# Mutating a minibinder against a bacterial RhuM family protein

The target was a bacterial RhuM family protein, possibly a single domain of it: MLEVPITPEQDTVWLNRNQMAKLFERDIKTIGKHINNALKEELQDQPATVANLAIVQKEGERTVVRQVTHYNLDVIISVGYRVKSKRGIAFRKWANKVLRD

The starting design was a 92-residue minibinder: EKELLKVFSKFQRDLEEAAKKGDVKKEKELIKELGDYLAKNASRKTVRIIAIVVFIIILIGPFKEKVKDELIDFLSKVYDKVEEKLKEKEKQ

Backbone model:
């Protein structure tokens, strides 16, 4: 399983909380709070924005499957608006450039 | 589709390995090779999603901050070239 899963048919990507914390250079508790606020404010009008995805990891010679909660592009963008970091600004500028028709 | 996912999975692994070695030339080569593949084999929608994901990987990956800026500038140039190729086909 890819570290950053994509679902091209749904035009979205998936990140877990640790990845979003790295992306936005904020601690994971702050990211979790922003995620909860975004979900609370947007629950009724969006497709499924949260998924538990299986991540395949090797521990020595064994393969371990772990279920990790991931959040889609809509959540990632919403968190980006809530975070006033240089990375949040850079990410929003790139997304605007790329997602325009 | 399944081939795209295999190509992208290999790209992510190779990019992370190059990042651990600090081999910026290899990192740029990998990004360019992915762009060339996408221009020949992918829809514009797929290119957009991959461009977002590569940007995220550069930011969260084990790169030095100066290298992140350099790779983001390079990604933008590659993306512009891929988009120009795809737009040219649509205008024809």
């Amino acid at each position: 399983m890819l570290e950053v899963p994509i679902t091209p048919e749904q035009d979205t990507v998936w990140l877990n909380r640790n990845q979003m914390a790295k992306l936005f250079e904020r601690d994971i508790k702050t990211i979790g709070k922003h995620i909860n606020n975004a979900l609370k404010e947007e629950l009724q009008d969006q497709p499924a924005t949260v998924a538990n995805l299986a991540i395949v990891q090797k521990e020595g010679e064994r393969t371990v499957v772990r279920q990790v909660t991931h959040y889609n592009l809509d959540v990632i963008i919403s968190v980006g608006y809530r975070v006033k970091s240089k990375r949040g600004i850079a990410f929003r500028k790139w997304a605007n450039k790329v997602l325009r028709d | 589709e399944k081939e795209l996912l295999k190509v992208f999975s290999k790209f992510q692994r190779d990019l992370e390995e190059a990042a651990k070695k600090g081999d910026v030339k290899k990192e740029k080569e990998l990004i360019k090779e992915l762009g060339d593949y996408l221009a020949k084999n992918a829809s514009r929608k797929t290119v957009r999603i991959i461009a977002i994901v590569v940007f995220i990987i550069i930011l969260i990956g084990p790169f030095k901050e100066k290298v992140k800026d350099e790779l983001i500038d390079f990604l933008s140039k590659v993306y512009d070239k891929v988009e120009e190729k795809l737009k040219e086909k649509e205008k024809q």

The site combined the target's N-terminal loop, including V4, I6 and D11, with a helical surface bearing L23, F91, W94 and V98. Binder helix 3 lay across both, helix 1 met the loop, and helix 4 covered target W94 and K97. All structures and effects on binding here are a model's predictions, presumably reasonable ones, and none was measured. Every mutation was in the binder, and each mutant was made from and compared with the best design so far.

## R48K

R48K left the score about level with the starting design. In helix 3, arginine had rested against target V98. Lysine kept that contact and added a hydrogen bond to the backbone of target D101, but the extra bond brought no evident advantage, and the mutation was not kept.

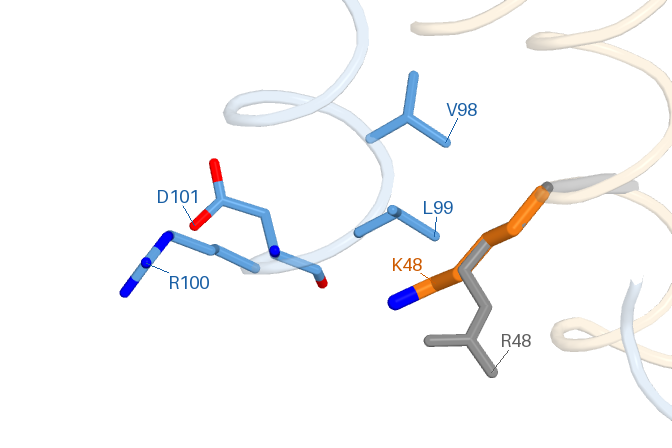
R48K beside target V98 and D101, with the old side chain in gray, the new one in orange and target residues in blue. Only one of the repeated predictions is pictured each time, with dashes for its possible hydrogen bonds; the description keeps to bonds found in a majority of the models.

## E16S

The E16S mutant was comparable by the score and was set aside. The helix 1 glutamate had no lasting contact with the target, and serine only grazed target M1, so little was lost or gained.

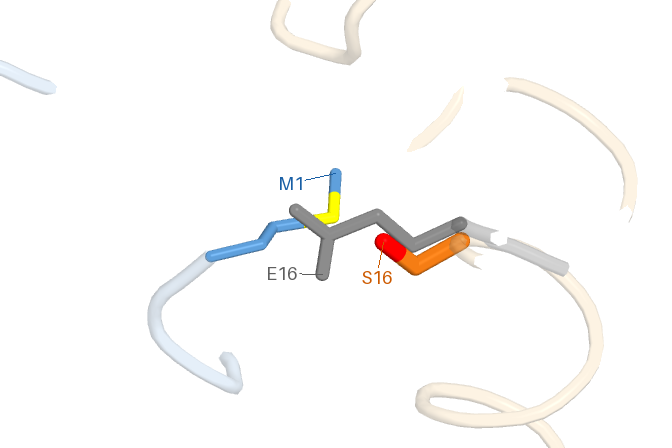
E16S with target M1.

## I57L

I57L made no appreciable difference to the score. Isoleucine, in helix 3, had just brushed target V4, whereas leucine lay against both L2 and V4. Despite this broader nonpolar contact, the starting design remained the best so far.

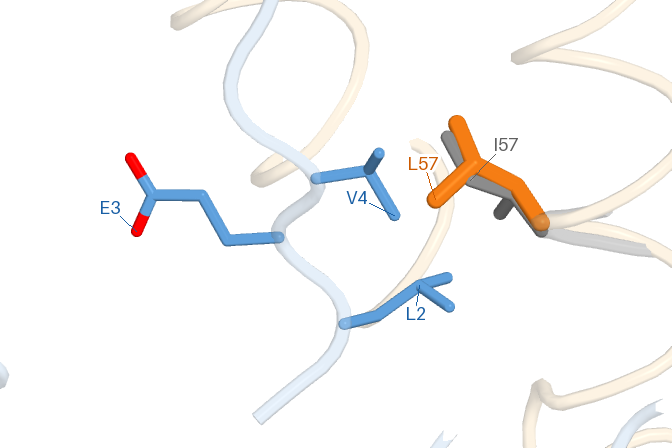
I57L with target L2, E3 and V4.

## A51Y+K68E+S76Q

This mutant was inferior by the score. In helix 3, A51 had fitted against target W94 and V98, with a backbone hydrogen bond to W94. Tyrosine retained only the packing on W94, perhaps being too bulky for so close an approach. In helix 4, Q76 lost the serine's hydrogen bond to target K97. E68 turned a like-charge encounter with target R87 into a salt bridge, but binder E65 lost its own bridge to that arginine. The decline could not be assigned to one mutation.

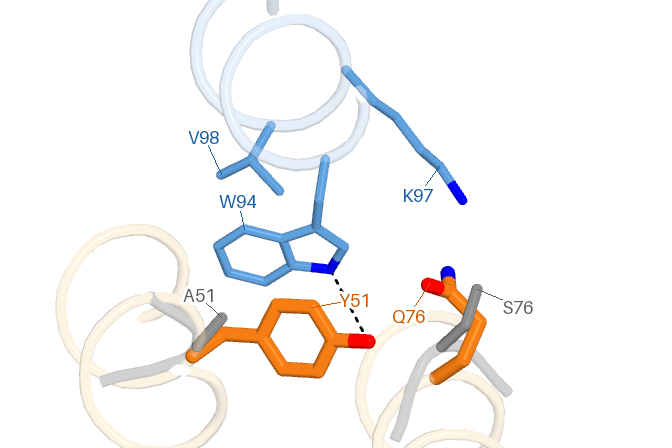
A51Y and S76Q with target W94, K97 and V98.

## F55G

By the score, F55G was roughly equal to the starting design, and it was not adopted. The helix 3 phenylalanine had covered target A90, F91 and W94, while glycine scarcely reached W94. Binder L59 gained contacts with target A90 and F91, which may have compensated for the missing ring.

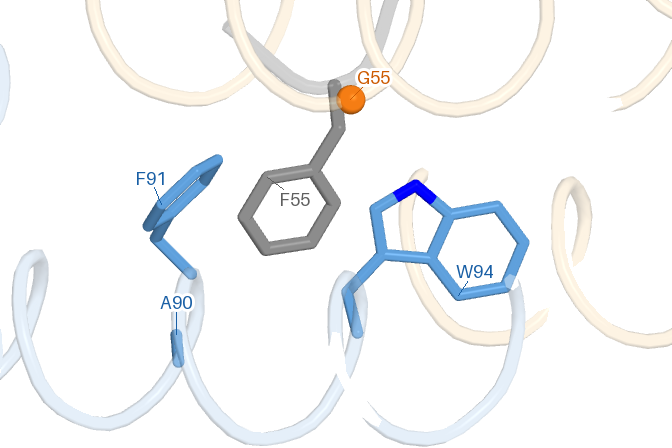
F55G with target A90, F91 and W94.

## A42I

The score was essentially unchanged by A42I, which was dropped. Neither side chain at this loop position made steady contact with the target, so the added bulk had no partner there.

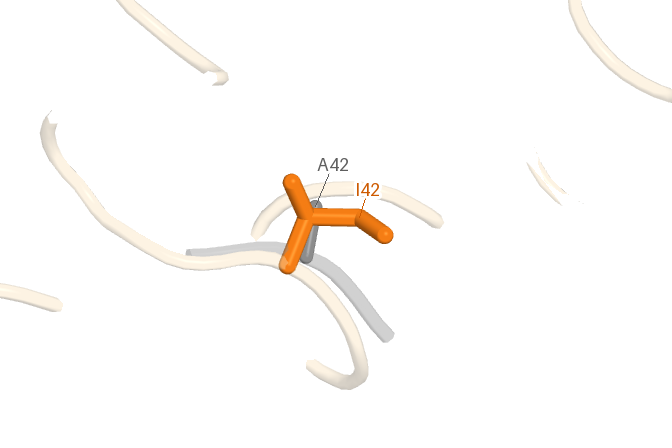
A42I, with no target residue near enough to be drawn.

## L15F+V53A+Y79L

Together these mutations were neutral by the score and were not retained. Binder position 15, in helix 1, stayed off the interface. In helix 3, alanine only skimmed target V4, I6 and V13, where valine had packed, while binder T46, I50 and I57 gained contacts with the same loop. In helix 4, leucine kept the tyrosine's contact with target W94 but gave up K97 and V98. Gains and losses may have cancelled.

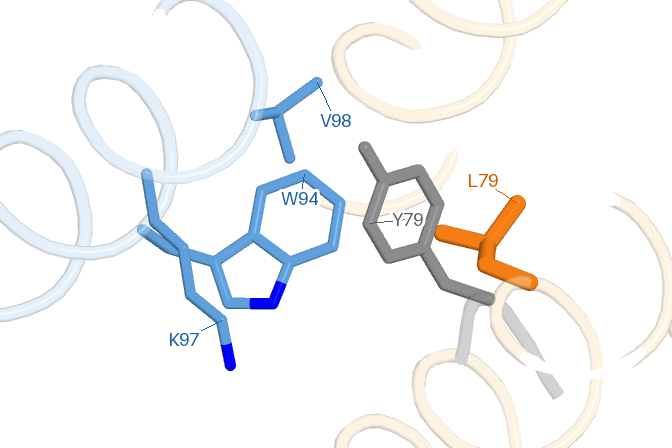
Y79L with target W94, K97 and V98.

## I52V+F55L+Y79H

The score placed this mutant as inferior to the starting design. All three side chains became smaller. V52 held on to target F91 and V98 but no longer reached L73 or L99, L55 lost target A90, and H79 kept only W94. Binder A51 also lost its backbone hydrogen bond to target W94. Thinner coverage of the hydrophobic surface was a plausible cause, though no single mutation was shown to be responsible.

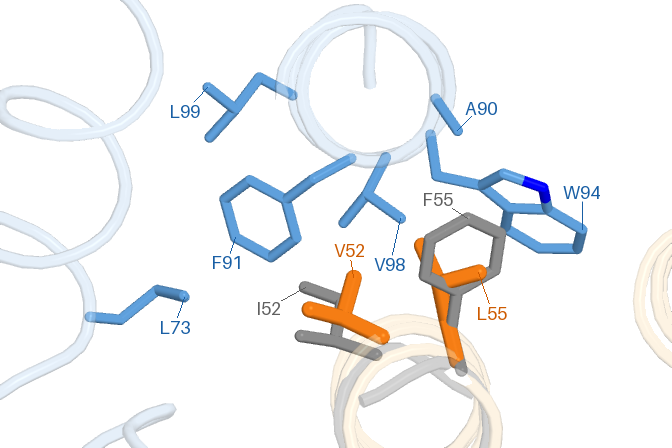
I52V and F55L with target L73, A90, F91, W94, V98 and L99.

## F8Y+K45R+R48K

This combination was superior by the score and became the best design so far. In helix 1, Y8 preserved the phenylalanine's packing on target I6 and added a hydrogen bond to the backbone of V4. In helix 3, R45 formed a salt bridge with target D11, which lysine had merely touched, and K48 bonded to the backbone of target V98 and D101. Binder E16 also gained bonds to the backbone of target M1 and L2.

Loops often leave backbone groups free for such polar partners. Since R48K alone had been neutral, the gain probably required at least one of the other mutations.

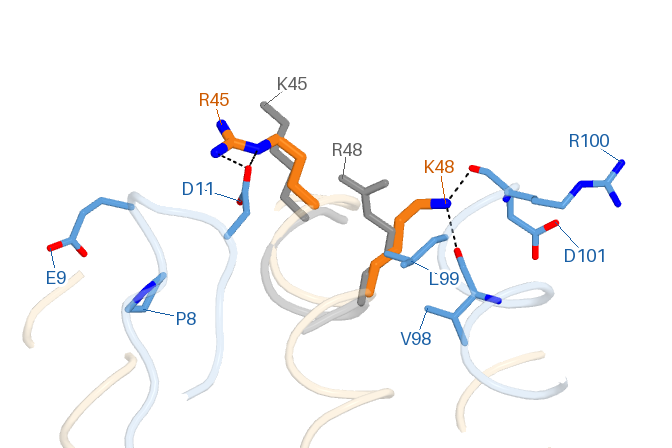
R48K and K45R with target P8, E9, D11, V98 and D101.

## L59F

L59F proved neither superior nor inferior by the score and was not carried forward. At the end of helix 3, leucine had lain against target L23 and R87. Phenylalanine kept both contacts, reached A90 and made a backbone hydrogen bond to R87. There seemed to be room for a ring, but no reward for it.

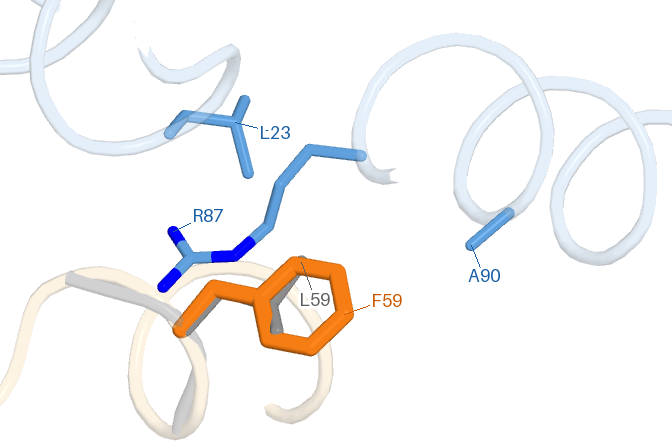
L59F with target L23, R87 and A90.

## V53A

On its own, V53A gave a mutant that was superior by the score, and it was kept. Valine had packed against target I6 and V13, whereas alanine met them and V4 only lightly. Meanwhile binder R45 gained hydrogen bonds to the backbone of target P8 and E9, and binder L4 and L5 lost touch with P8. The smaller side chain may have let the loop settle differently. Its earlier neutral showing had involved another background and two accompanying mutations.

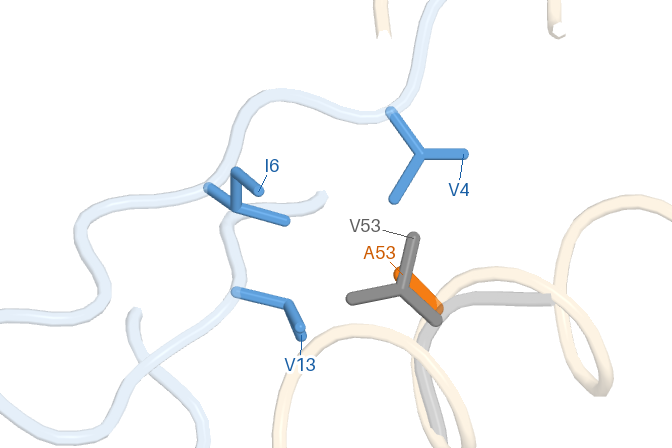
V53A with target V4, I6 and V13.

## E65R

Reversing a charge with E65R hardly moved the score, and glutamate stayed. The helix 4 glutamate had formed a salt bridge with target R87, while arginine found no stable partner. That bridge apparently contributed little to predicted binding.

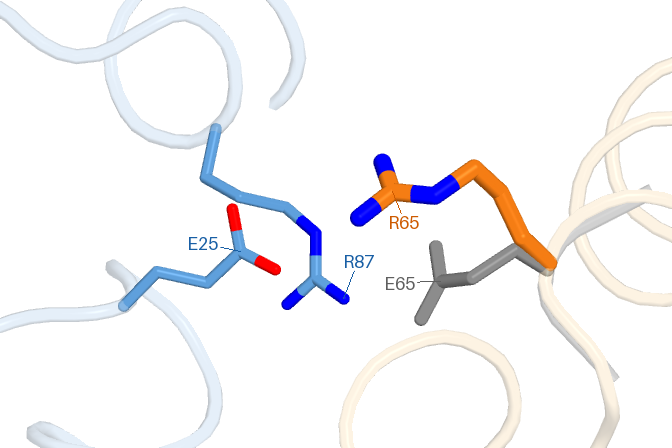
E65R with target E25 and R87.

## I57L

Made in the design that now carried Y8, R45, K48 and A53, I57L was superior by the score and became the best design so far. Isoleucine had packed against target L2 and V4. Leucine added E3, and neighbouring binder I56 gained V4. Branching farther from the backbone may have suited the loop in this setting. The same mutation had been neutral in the starting design, so its value evidently depended on its surroundings.

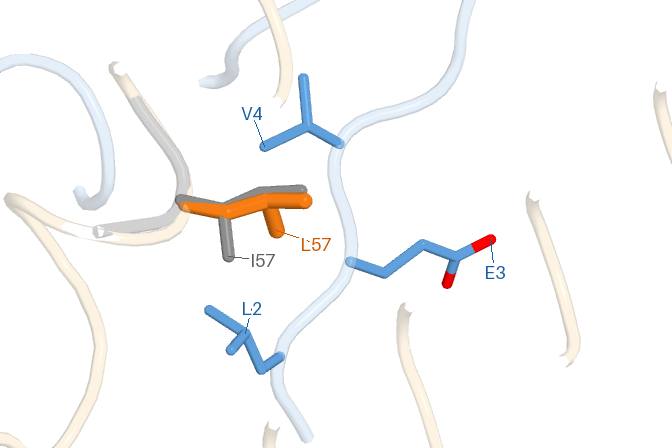
I57L with target L2, E3 and V4.

## L57Q+L75I+S76T

These three mutations yielded a design inferior by the score. Q57 still lay against target L2 and V4 but lost E3, and it placed a polar amide beside nonpolar side chains. In helix 4, I75 and T76 made only glancing contact with target W94, against which leucine and serine had packed. Both new residues branch near the backbone and may have fitted the indole poorly. Either region could have accounted for the loss.

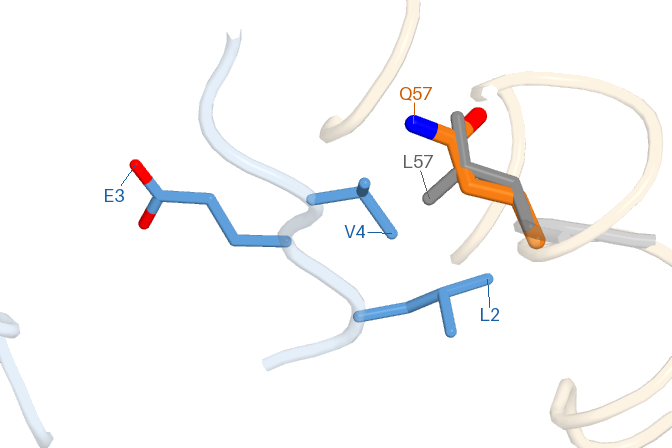
L57Q with target L2, E3 and V4.

## Y8S

Y8S was inferior by the score. Serine lost the tyrosine's hydrogen bond to the backbone of target V4 and was scarcely in contact with I6. New contacts elsewhere, including a bond from binder S9 to target E3, did not make up the difference. A hydroxyl alone was apparently insufficient without the ring that gave it reach and covered I6.

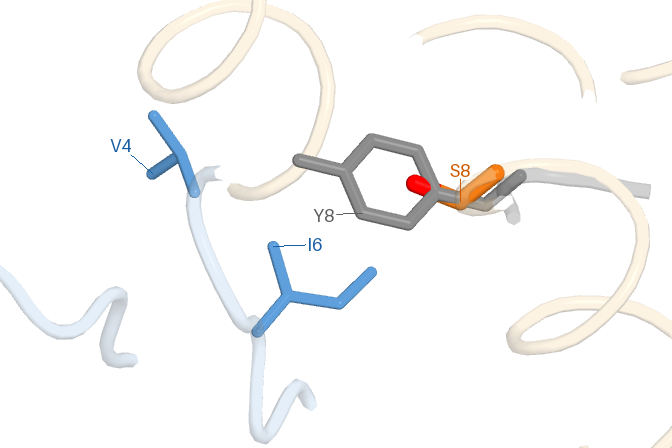
Y8S with target V4 and I6.

## Y8R+E16A+G61Y

By the score, this mutant was far inferior to the best design so far. R8 abandoned the bond to target V4, bonding instead to the backbone of I6 and lying against P8. A16 lost the glutamate's packing on target M1 and L2 and its bond to the L2 backbone. In a binder loop, Y61 packed against target L2, which glycine had hardly reached. Binder L5, I49 and I50 all lost target I6, although A53 gained it. The hold on the N-terminal loop seemed broadly disturbed, with each mutation's share unknown.

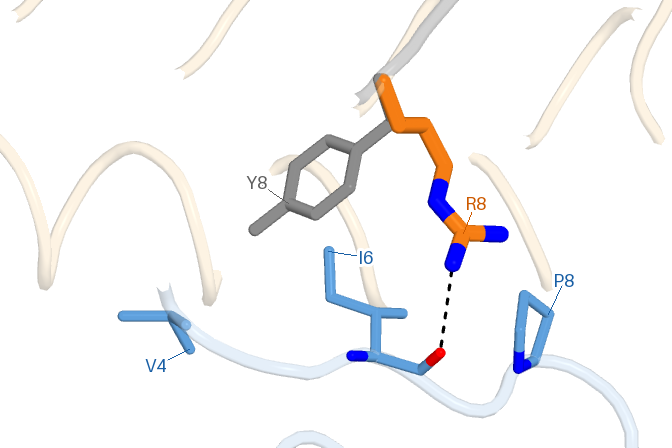
Y8R with target V4, I6 and P8.

## D73A

D73A scored about the same as the best design so far and was not kept. Neither aspartate nor alanine engaged the target from this helix 4 position, consistent with the charge mattering little there.

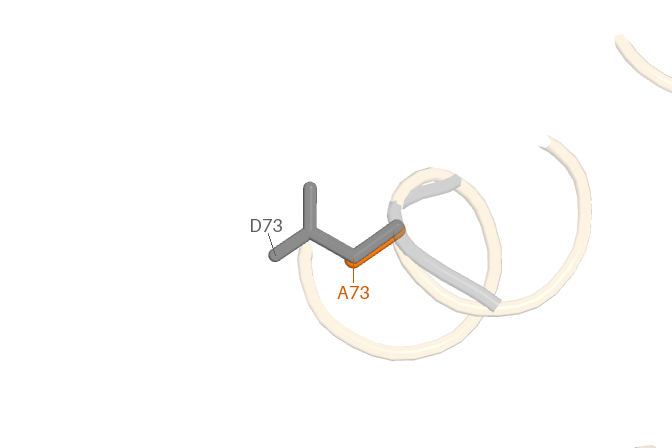
D73A, with no target residue close enough to appear.

## S76A

The score was indifferent to S76A, and serine remained. Alanine sat against target W94 just as serine had, suggesting that a small side chain sufficed and the hydroxyl was dispensable.

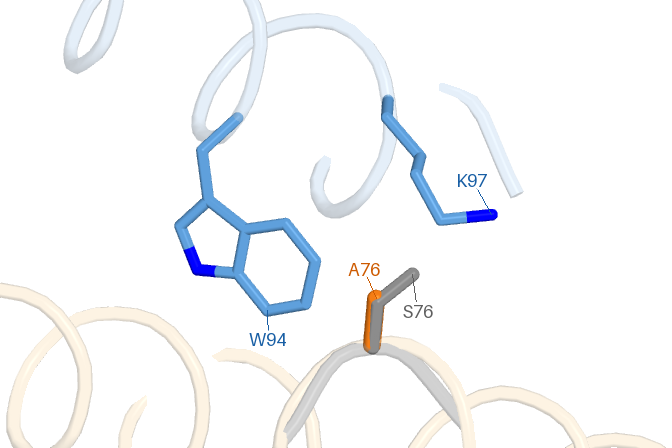
S76A with target W94 and K97.

## E16A+R45Q+L57Q

This mutant came out inferior by the score. A16 again lost target M1 and L2. Q45 hydrogen-bonded to target D11 but, being neutral and shorter than arginine, gave up the salt bridge and the bonds to the backbone of P8 and E9. Q57 retained only target V4. All three mutations reduced contact with the N-terminal loop, and their effects could not be separated.

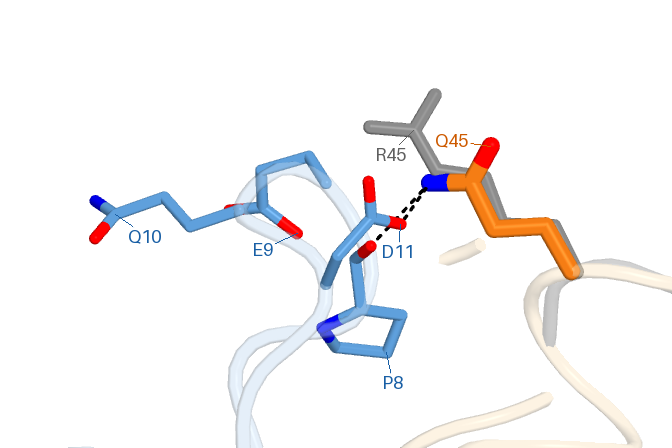
R45Q with target P8, E9 and D11.

## The resulting design and what the target favors

The best design overall carried F8Y+K45R+R48K+V53A+I57L: EKELLKVYSKFQRDLEEAAKKGDVKKEKELIKELGDYLAKNASRRTVKIIAIAVFILILIGPFKEKVKDELIDFLSKVYDKVEEKLKEKEKQ

It was far superior to the starting design by the score, and its interface was predicted with confidence.

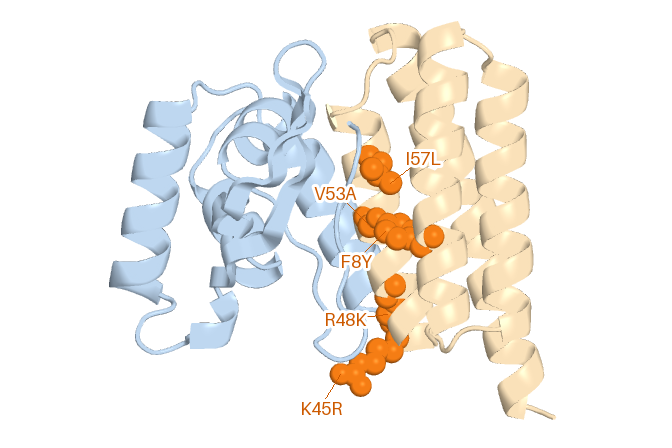
The whole final complex, with the target in pale blue, the binder in pale orange and side chains that differ from the start as orange spheres.

The predictions favored a close hold on the target's N-terminal loop. That meant tyrosine at binder position 8, covering target I6 and bonding to the V4 backbone, a small alanine at 53, and leucine at 57 against target L2, E3 and V4. Arginine at 45 complemented target D11 and the nearby backbone, while binder E16 and K48 met the backbone at the target's two ends, though none of these three was shown to help alone.

On the helical surface, the favored design kept binder A51 small and placed nonpolar I52, F55, I56, L59 and I60 over the region spanning target L23, F91 and V98. Binder L75, a small residue at 76, and Y79 covered target W94. Single mutations at binder positions 42, 55, 59, 65 and 73 were tolerated.

The predictions argued most directly against serine at binder position 8. With less certainty, because the mutations came in groups, they disfavored arginine at 8, alanine at 16, glutamine at 45 or 57, bulk at 51, 61 or 76, isoleucine at 75, and shrinking positions 52, 55 and 79 together.